# A minibinder against an AsnC/Lrp ligand binding domain

A phenylalanine, paired with a tyrosine in a loop beside several strands, marked the site studied here. The target was the transcription regulator AsnC/Lrp ligand binding domain-containing protein of candidate division MSBL1, or possibly one domain of it. All structures and outcomes below were predicted by a model, and none came from experiment.

Target sequence: MLAEALILVIADVGSMRNVFEEIESLPMMREASMLAGFYDIMAIGESDKWSEIMDTLIEKIRSIEGVKETTTHIFIE

Starting minibinder, 79 residues: SSSNYSEEQKKEKLKSLFRKFQGINRELAKKGGEKKPYSNDEIIEQVVAILKPLLKDLSPEELLKLATEANEEVVKELQ

In silico complex, binder last:
Amino acid sequence: MLAEALILVIADVGSMRNVFEEIESLPMMREASMLAGFYDIMAIGESDKWSEIMDTLIEKIRSIEGVKETTTHIFIE
Amino acid sequence: SSSNYSEEQKKEKLKSLFRKFQGINRELAKKGGEKKPYSNDEIIEQVVAILKPLLKDLSPEELLKLATEANEEVVKELQ
């Protein structure tokens, strides 16, 4: 059974490509895409343990230089 | 093992995002900054694009219908 997280990211102007590439390469990452609209990037992470998503994946994303804001939605089956 | 989300679970995923997006849109409308608020159709399009990979078992038509219903419910909740 997997926990799925949707992470929505706003990046600093001029940083979107770099932030996207760093997010795309992270462990637990199933998918990442650049967006139009309120958010710049969406990422879908998966883990057997939702705590890994909260304590590890989200912190890694927040630590990327150029990340301005993150919003996380966790979908536990 | 993996299991498909029920229709109610899918709608709740959609509503979760619509609550966030409608909230942001309302703040944009109040502030009048550089970004203009999005229409309901634009918000539906954004949320559908985001959740499509999580709701793969729905056809595009089914997803749009469910998303439209979910957004209507959220708009009513927020008045």

The binder's first helix ran from target Phe75 and His73 to the aromatic loop bearing Phe38 and Tyr39. Its second helix covered target Leu6, Leu8, Leu35 and Ile44. Each round made one mutation in the running best and was judged against that design.

## The first helix, from the strands to the aromatic loop

Round 1 tested Ser16Thr, at a binder serine that hydrogen-bonded to target His73. Predicted binding was essentially unchanged, and the serine stayed. Threonine made no lasting contact, which suggested that this hydrogen bond contributed little.

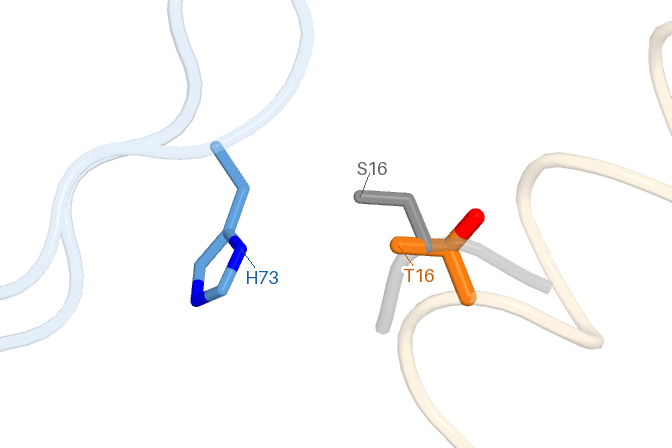
Ser16Thr beside target His73, with the old side chain in gray, the new one in orange and the target in blue. These views use one predicted model apiece and draw its polar contacts as dashes; some don't hold up in repeat predictions, and the text doesn't count them.

In round 2, Ile24Lys replaced an isoleucine resting against target Phe38 and Tyr39. The mutation was predicted to improve binding greatly and entered the running best. Lysine kept both aromatic contacts and added a salt bridge to target Glu69, although binder Leu28 lost touch with Phe38. Its methylene chain probably stood in for isoleucine while its charged tip reached the acid.

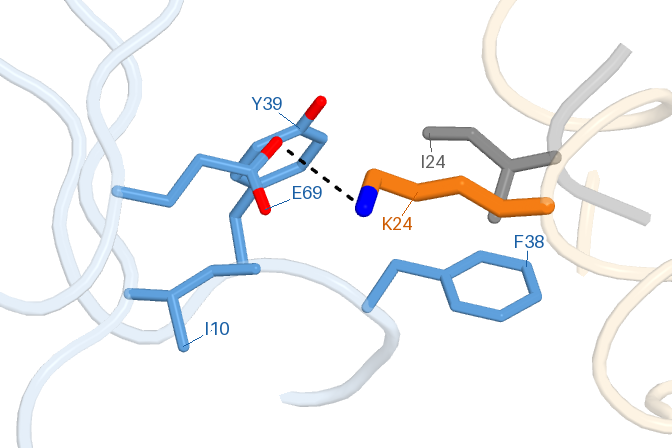
Ile24Lys among target Ile10, Phe38, Tyr39 and Glu69.

Binder Phe21, which lay against the same two rings, was the site of Phe21Arg in round 3. A severe impairment of binding was predicted, and phenylalanine was retained. The variant could not be placed reliably on the target, perhaps because a charged group was poorly tolerated in this nonpolar setting.

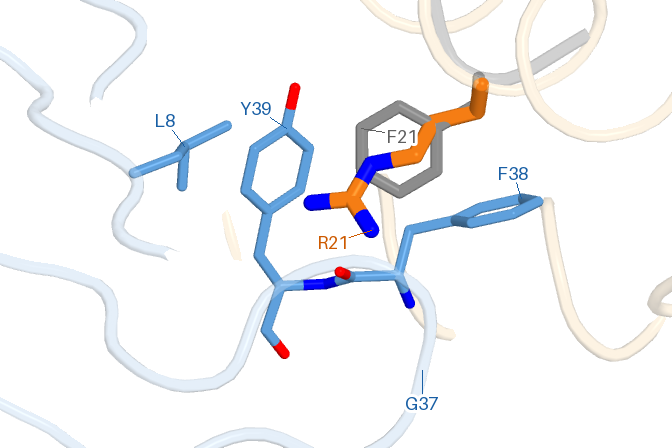
Phe21Arg laid onto the earlier design's pose, with target Leu8, Gly37, Phe38 and Tyr39.

## Both helices and their connecting loop around target Phe38

Round 4 introduced Gln46Phe in the second helix, where glutamine touched target Gly37 and hydrogen-bonded to the backbone of Phe38. This was predicted to impair binding greatly and was discarded. The new ring lay against target Leu6 and Leu8 instead, and that nonpolar contact apparently could not replace the glutamine's hold on the loop.

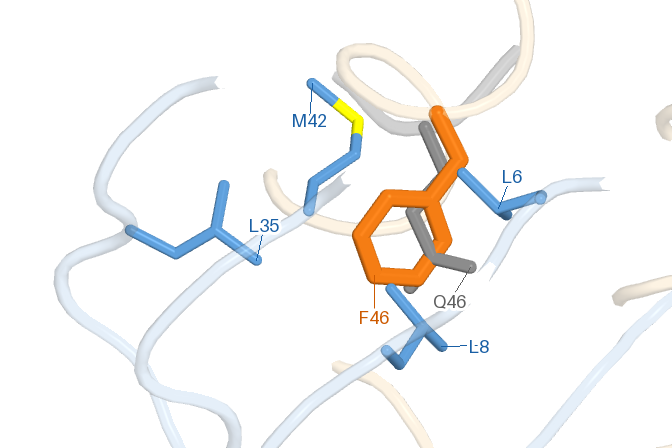
Gln46Phe with the old binder laid onto the new pose, near target Leu6, Leu8, Leu35 and Met42.

Lys20Ser, in round 5, shortened a first-helix lysine that only grazed target Tyr39, Glu69 and Thr71. It made no appreciable difference to predicted binding and was not adopted. Serine merely brushed target Tyr39, Thr71 and His73, so neither side chain seemed to contribute much.

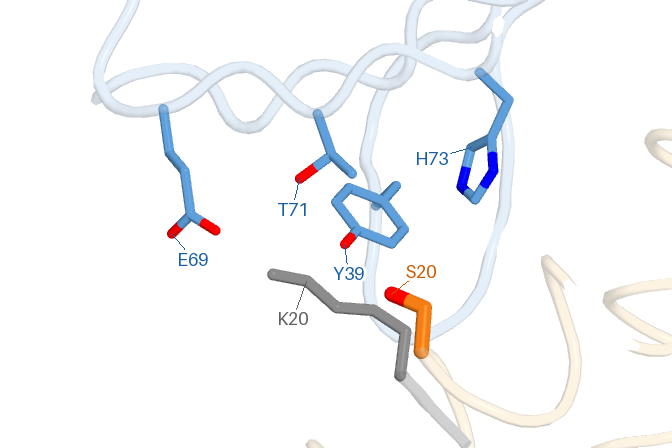
Lys20Ser near target Tyr39, Glu69, Thr71 and His73.

Further along that helix, round 6 applied Asn25Arg to a residue in contact with target Phe38. The mutation was predicted to impair binding severely, so asparagine remained. No dependable arrangement of the complex emerged, but arginine may have been too long for the space beside the ring.

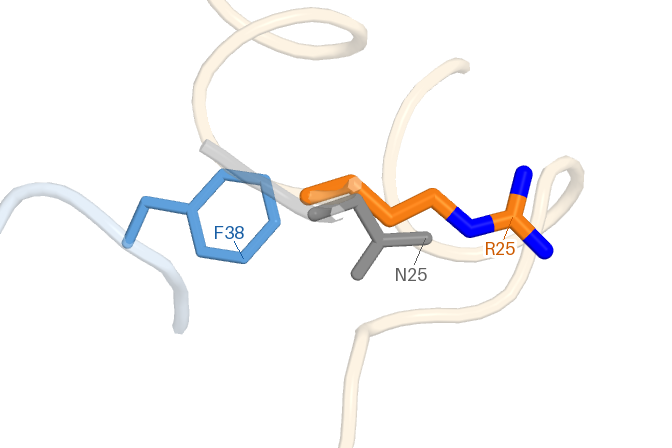
Asn25Arg beside target Phe38.

Round 7 made Gln46Glu, again at the glutamine that met target Gly37 and the Phe38 backbone. Predicted binding was greatly impaired, and the running best stood. Glutamate preserved both the packing and the hydrogen bond, so the contacts did not explain the loss. One possibility was the cost of partly burying a negative charge.

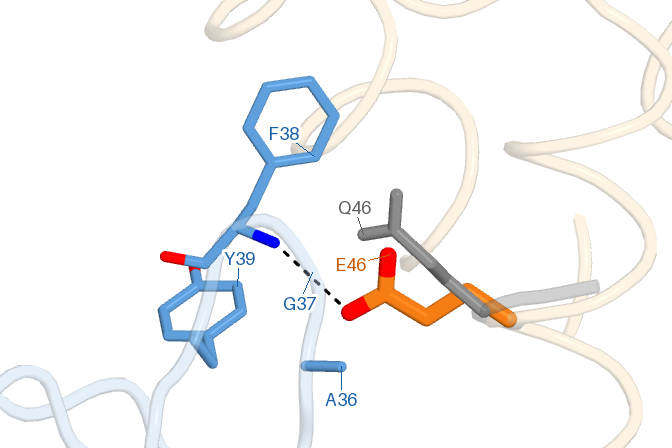
Gln46Glu alongside target Ala36, Gly37, Phe38 and Tyr39.

In the loop between the binder's helices, Tyr38 leaned on target Gly37 and Phe38. Tyr38Ala, in round 8, was predicted to impair binding and was set aside. Alanine scarcely reached target Phe38, and although binder Leu28 and Ile43 now touched that residue, binder Gln46 lost its packing and hydrogen bond. The tyrosine therefore seemed both to cover the target loop and to help position the glutamine.

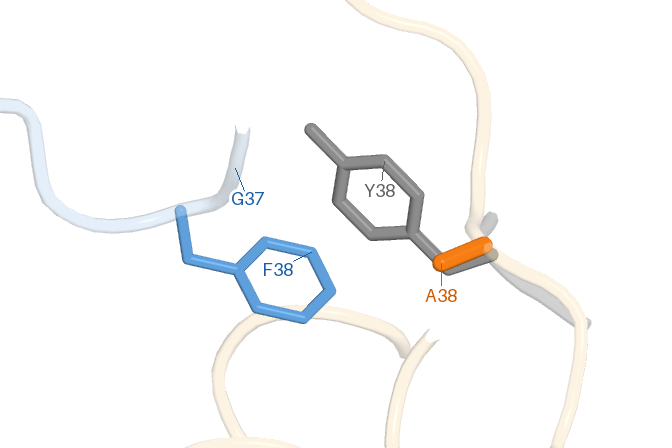
Binder Tyr38Ala next to target Gly37 and Phe38.

Round 9 brought Lys24Pro, at the lysine that lay along target Phe38 and Tyr39 and paired with Glu69. The prediction was a large impairment of binding, and lysine was kept. The binder's placement became uncertain. Proline lacks a backbone amide hydrogen and probably disturbed the helix, besides being unable to form the salt bridge.

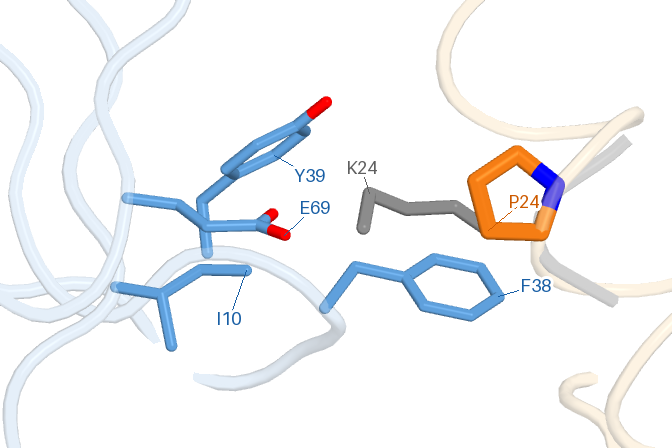
Lys24Pro with target Ile10, Phe38, Tyr39 and Glu69.

The same lysine, with its aromatic contacts and salt bridge, underwent Lys24Ser in round 10. This was predicted to impair binding and was not carried forward. Serine touched only target Phe38, presumably being too short to reach Tyr39 or Glu69.

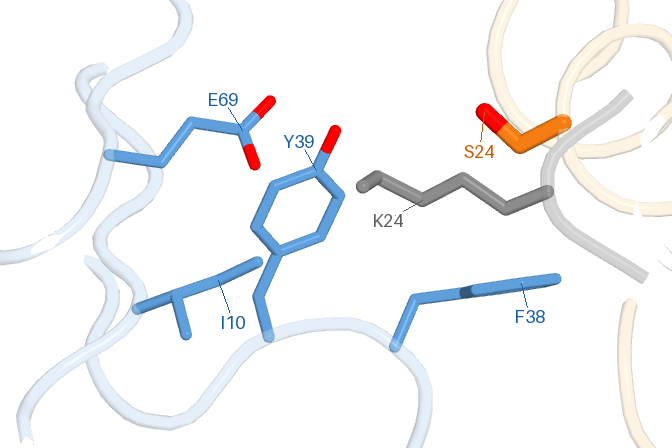
Lys24Ser facing target Ile10, Phe38, Tyr39 and Glu69.

## The strand surface around target Phe75

Round 11 tested Leu54Thr, at a second-helix leucine seated on target Leu6, Ile44 and Phe75. The exchange was predicted to impair binding, and leucine stayed. Threonine retained only Phe75, while binder Pro53 gained contact with target Met42. The smaller, more polar side chain probably left this hydrophobic patch underfilled.

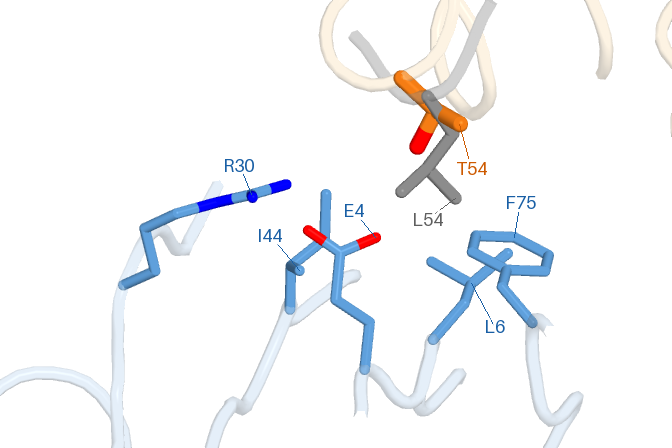
Leu54Thr among target Glu4, Leu6, Arg30, Ile44 and Phe75.

Lys13Ile, in round 12, replaced a first-helix lysine that also rested on target Phe75. Binding was predicted to improve, and the variant became the running best. Isoleucine had the same partner, so the gain may have come from a closer, wholly nonpolar fit against the ring.

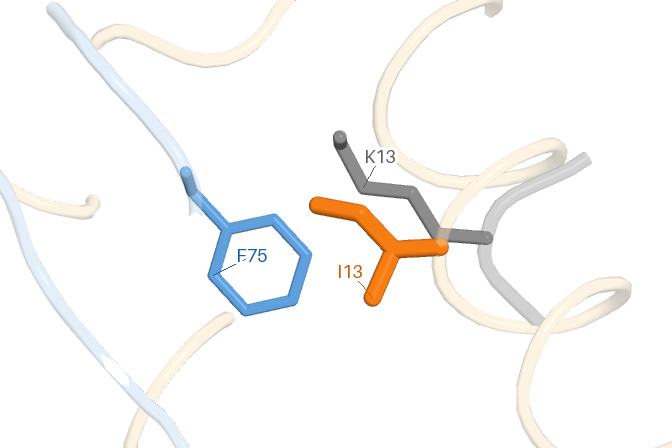
Lys13Ile beside target Phe75.

## The first helix and the amino-terminal loop

Round 13 repeated Phe21Arg in the design carrying Ile13, where binder Phe21 touched target Leu8, Phe38 and Tyr39. It was again predicted to impair binding severely and was dropped. Once more no reliable complex was obtained, consistent with a need for an uncharged, hydrophobic residue here.

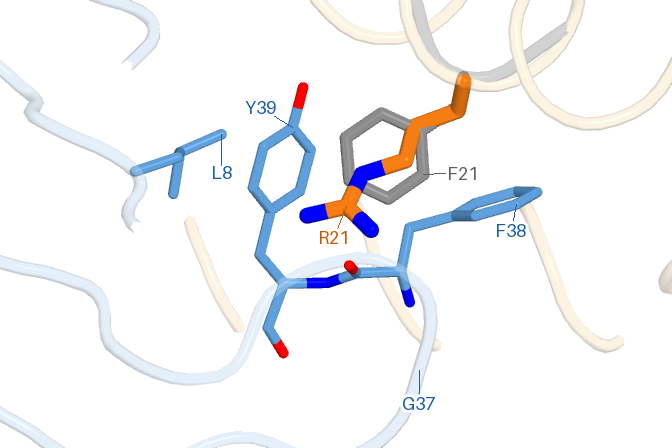
Phe21Arg superimposed on the earlier design's pose, with target Leu8, Gly37, Phe38 and Tyr39.

In round 14, Lys20Thr changed a lysine that by then lay against target Thr71. This mutation was predicted to improve binding and joined the running best. Threonine hydrogen-bonded to target His73, and binder Leu54 gained contact with target Glu4. Serine had made no such bond, so threonine's methyl group may have helped orient the hydroxyl, although the two were tested with different residues at binder position 13.

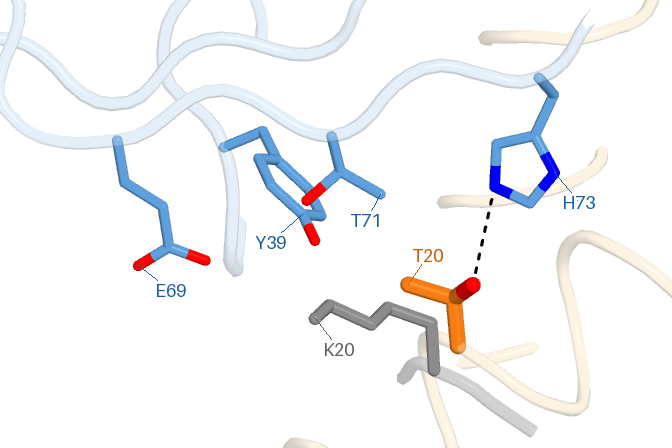
Lys20Thr near target Tyr39, Glu69, Thr71 and His73.

Round 15 placed Ser2Gly in the binder's amino-terminal loop, at a serine with no persistent target contact. Predicted binding stayed about level, and serine was retained. Glycine found no partner either, as expected of a position outside the interface.

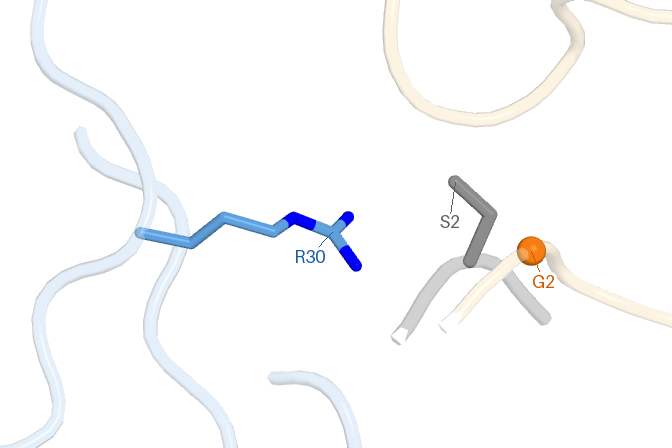
Ser2Gly shown with target Arg30.

Ile13Leu, in round 16, exchanged the isoleucine on target Phe75 for its isomer. An impairment of binding was predicted, leaving isoleucine in place. Leucine still met Phe75, but binder Leu54 lost contact with target Glu4. Side-chain shape thus appeared to matter as well as hydrophobicity.

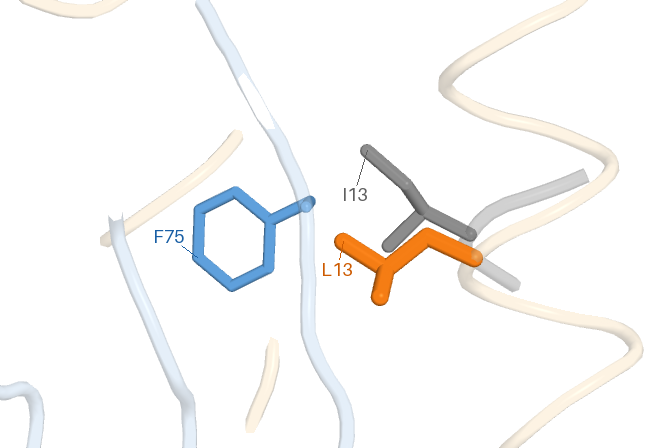
Ile13Leu beside target Phe75.

Round 17 restored a starting residue with Lys24Ile, where lysine engaged target Phe38, Tyr39 and Glu69. The reversion was predicted to impair binding and was not kept. Isoleucine held both rings but made no salt bridge, supporting the inference that the charge pair gave lysine its advantage.

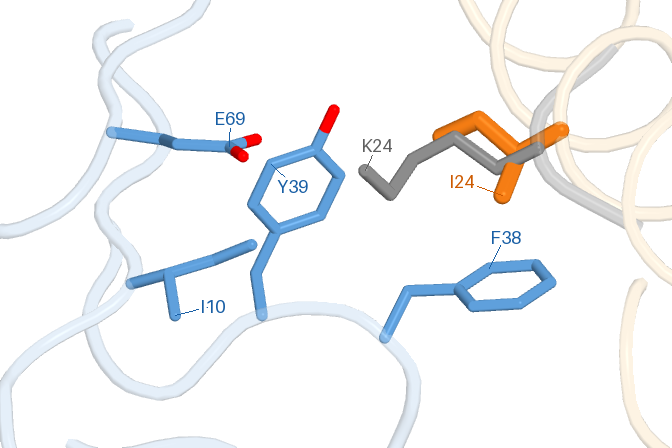
Lys24Ile among target Ile10, Phe38, Tyr39 and Glu69.

In round 18, Ser3Asn altered another amino-terminal serine that lacked a stable partner. The effect on predicted binding was negligible, and the running best was unchanged. Asparagine touched target Leu2 and Glu4 and hydrogen-bonded to the latter, but exposed contacts from a probably mobile loop may have been worth little.

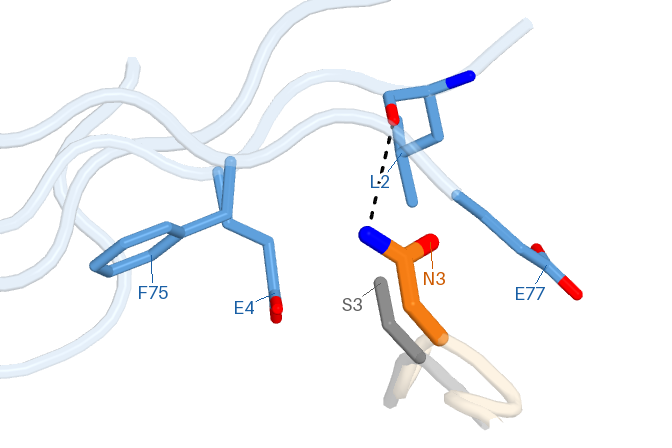
Ser3Asn with target Leu2, Glu4, Phe75 and Glu77.

Round 19 tested Ile13Val, shortening the isoleucine that lay on target Phe75. This was predicted to impair binding, so isoleucine remained. Like leucine, valine kept Phe75 while the contact between binder Leu54 and target Glu4 disappeared. It shared isoleucine's branching but probably lacked the bulk for an equal fit.

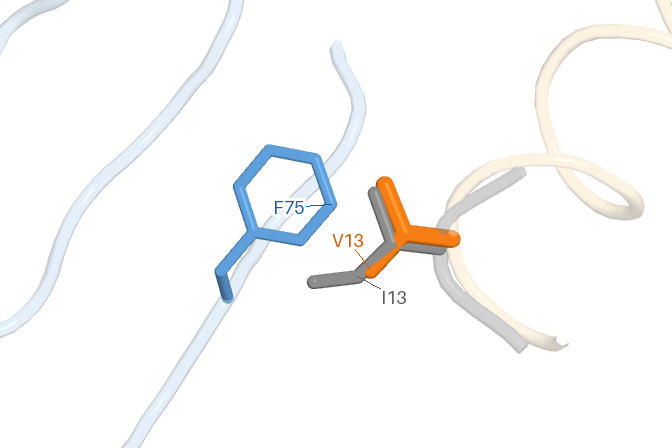
Ile13Val next to target Phe75.

## The interface as a whole

The best design overall was that of round 14. It combined Lys13Ile, Lys20Thr and Ile24Lys and was predicted to bind far better than the start.

Its sequence: SSSNYSEEQKKEILKSLFRTFQGKNRELAKKGGEKKPYSNDEIIEQVVAILKPLLKDLSPEELLKLATEANEEVVKELQ

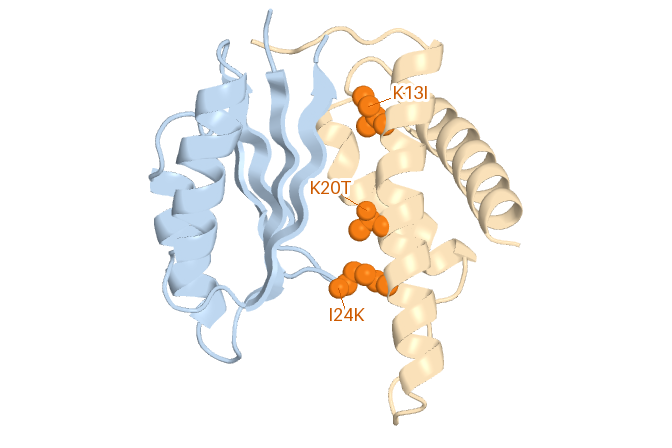
The whole final complex, with the target in pale blue, the binder in pale orange and the side chains that differ from the start as orange spheres.

The predictions favored a binder that surrounded the target's aromatic loop. This meant a hydrophobic ring at binder position 21, a compact asparagine at 25, a tyrosine at 38 and a neutral glutamine at 46 bonded to the loop's backbone. At position 24 they favored lysine, which could lie along the rings and also pair with target Glu69.

Over the strands, they favored isoleucine at binder position 13 against target Phe75, threonine at 20 bonded to target His73, and leucine at 54 on target Ile44 and Phe75. Binder Tyr5, Leu17, Ile50 and Pro53 also lined this surface but were never varied, while the mutations tried at 2, 3 and 16 mattered little.

The predictions weighed most heavily against arginine at binder positions 21 or 25, proline at 24, and glutamate or phenylalanine at 46. They also disfavored giving up the salt bridge at 24, shrinking the side chains at 38 or 54, and replacing isoleucine at 13 with even its closest relatives.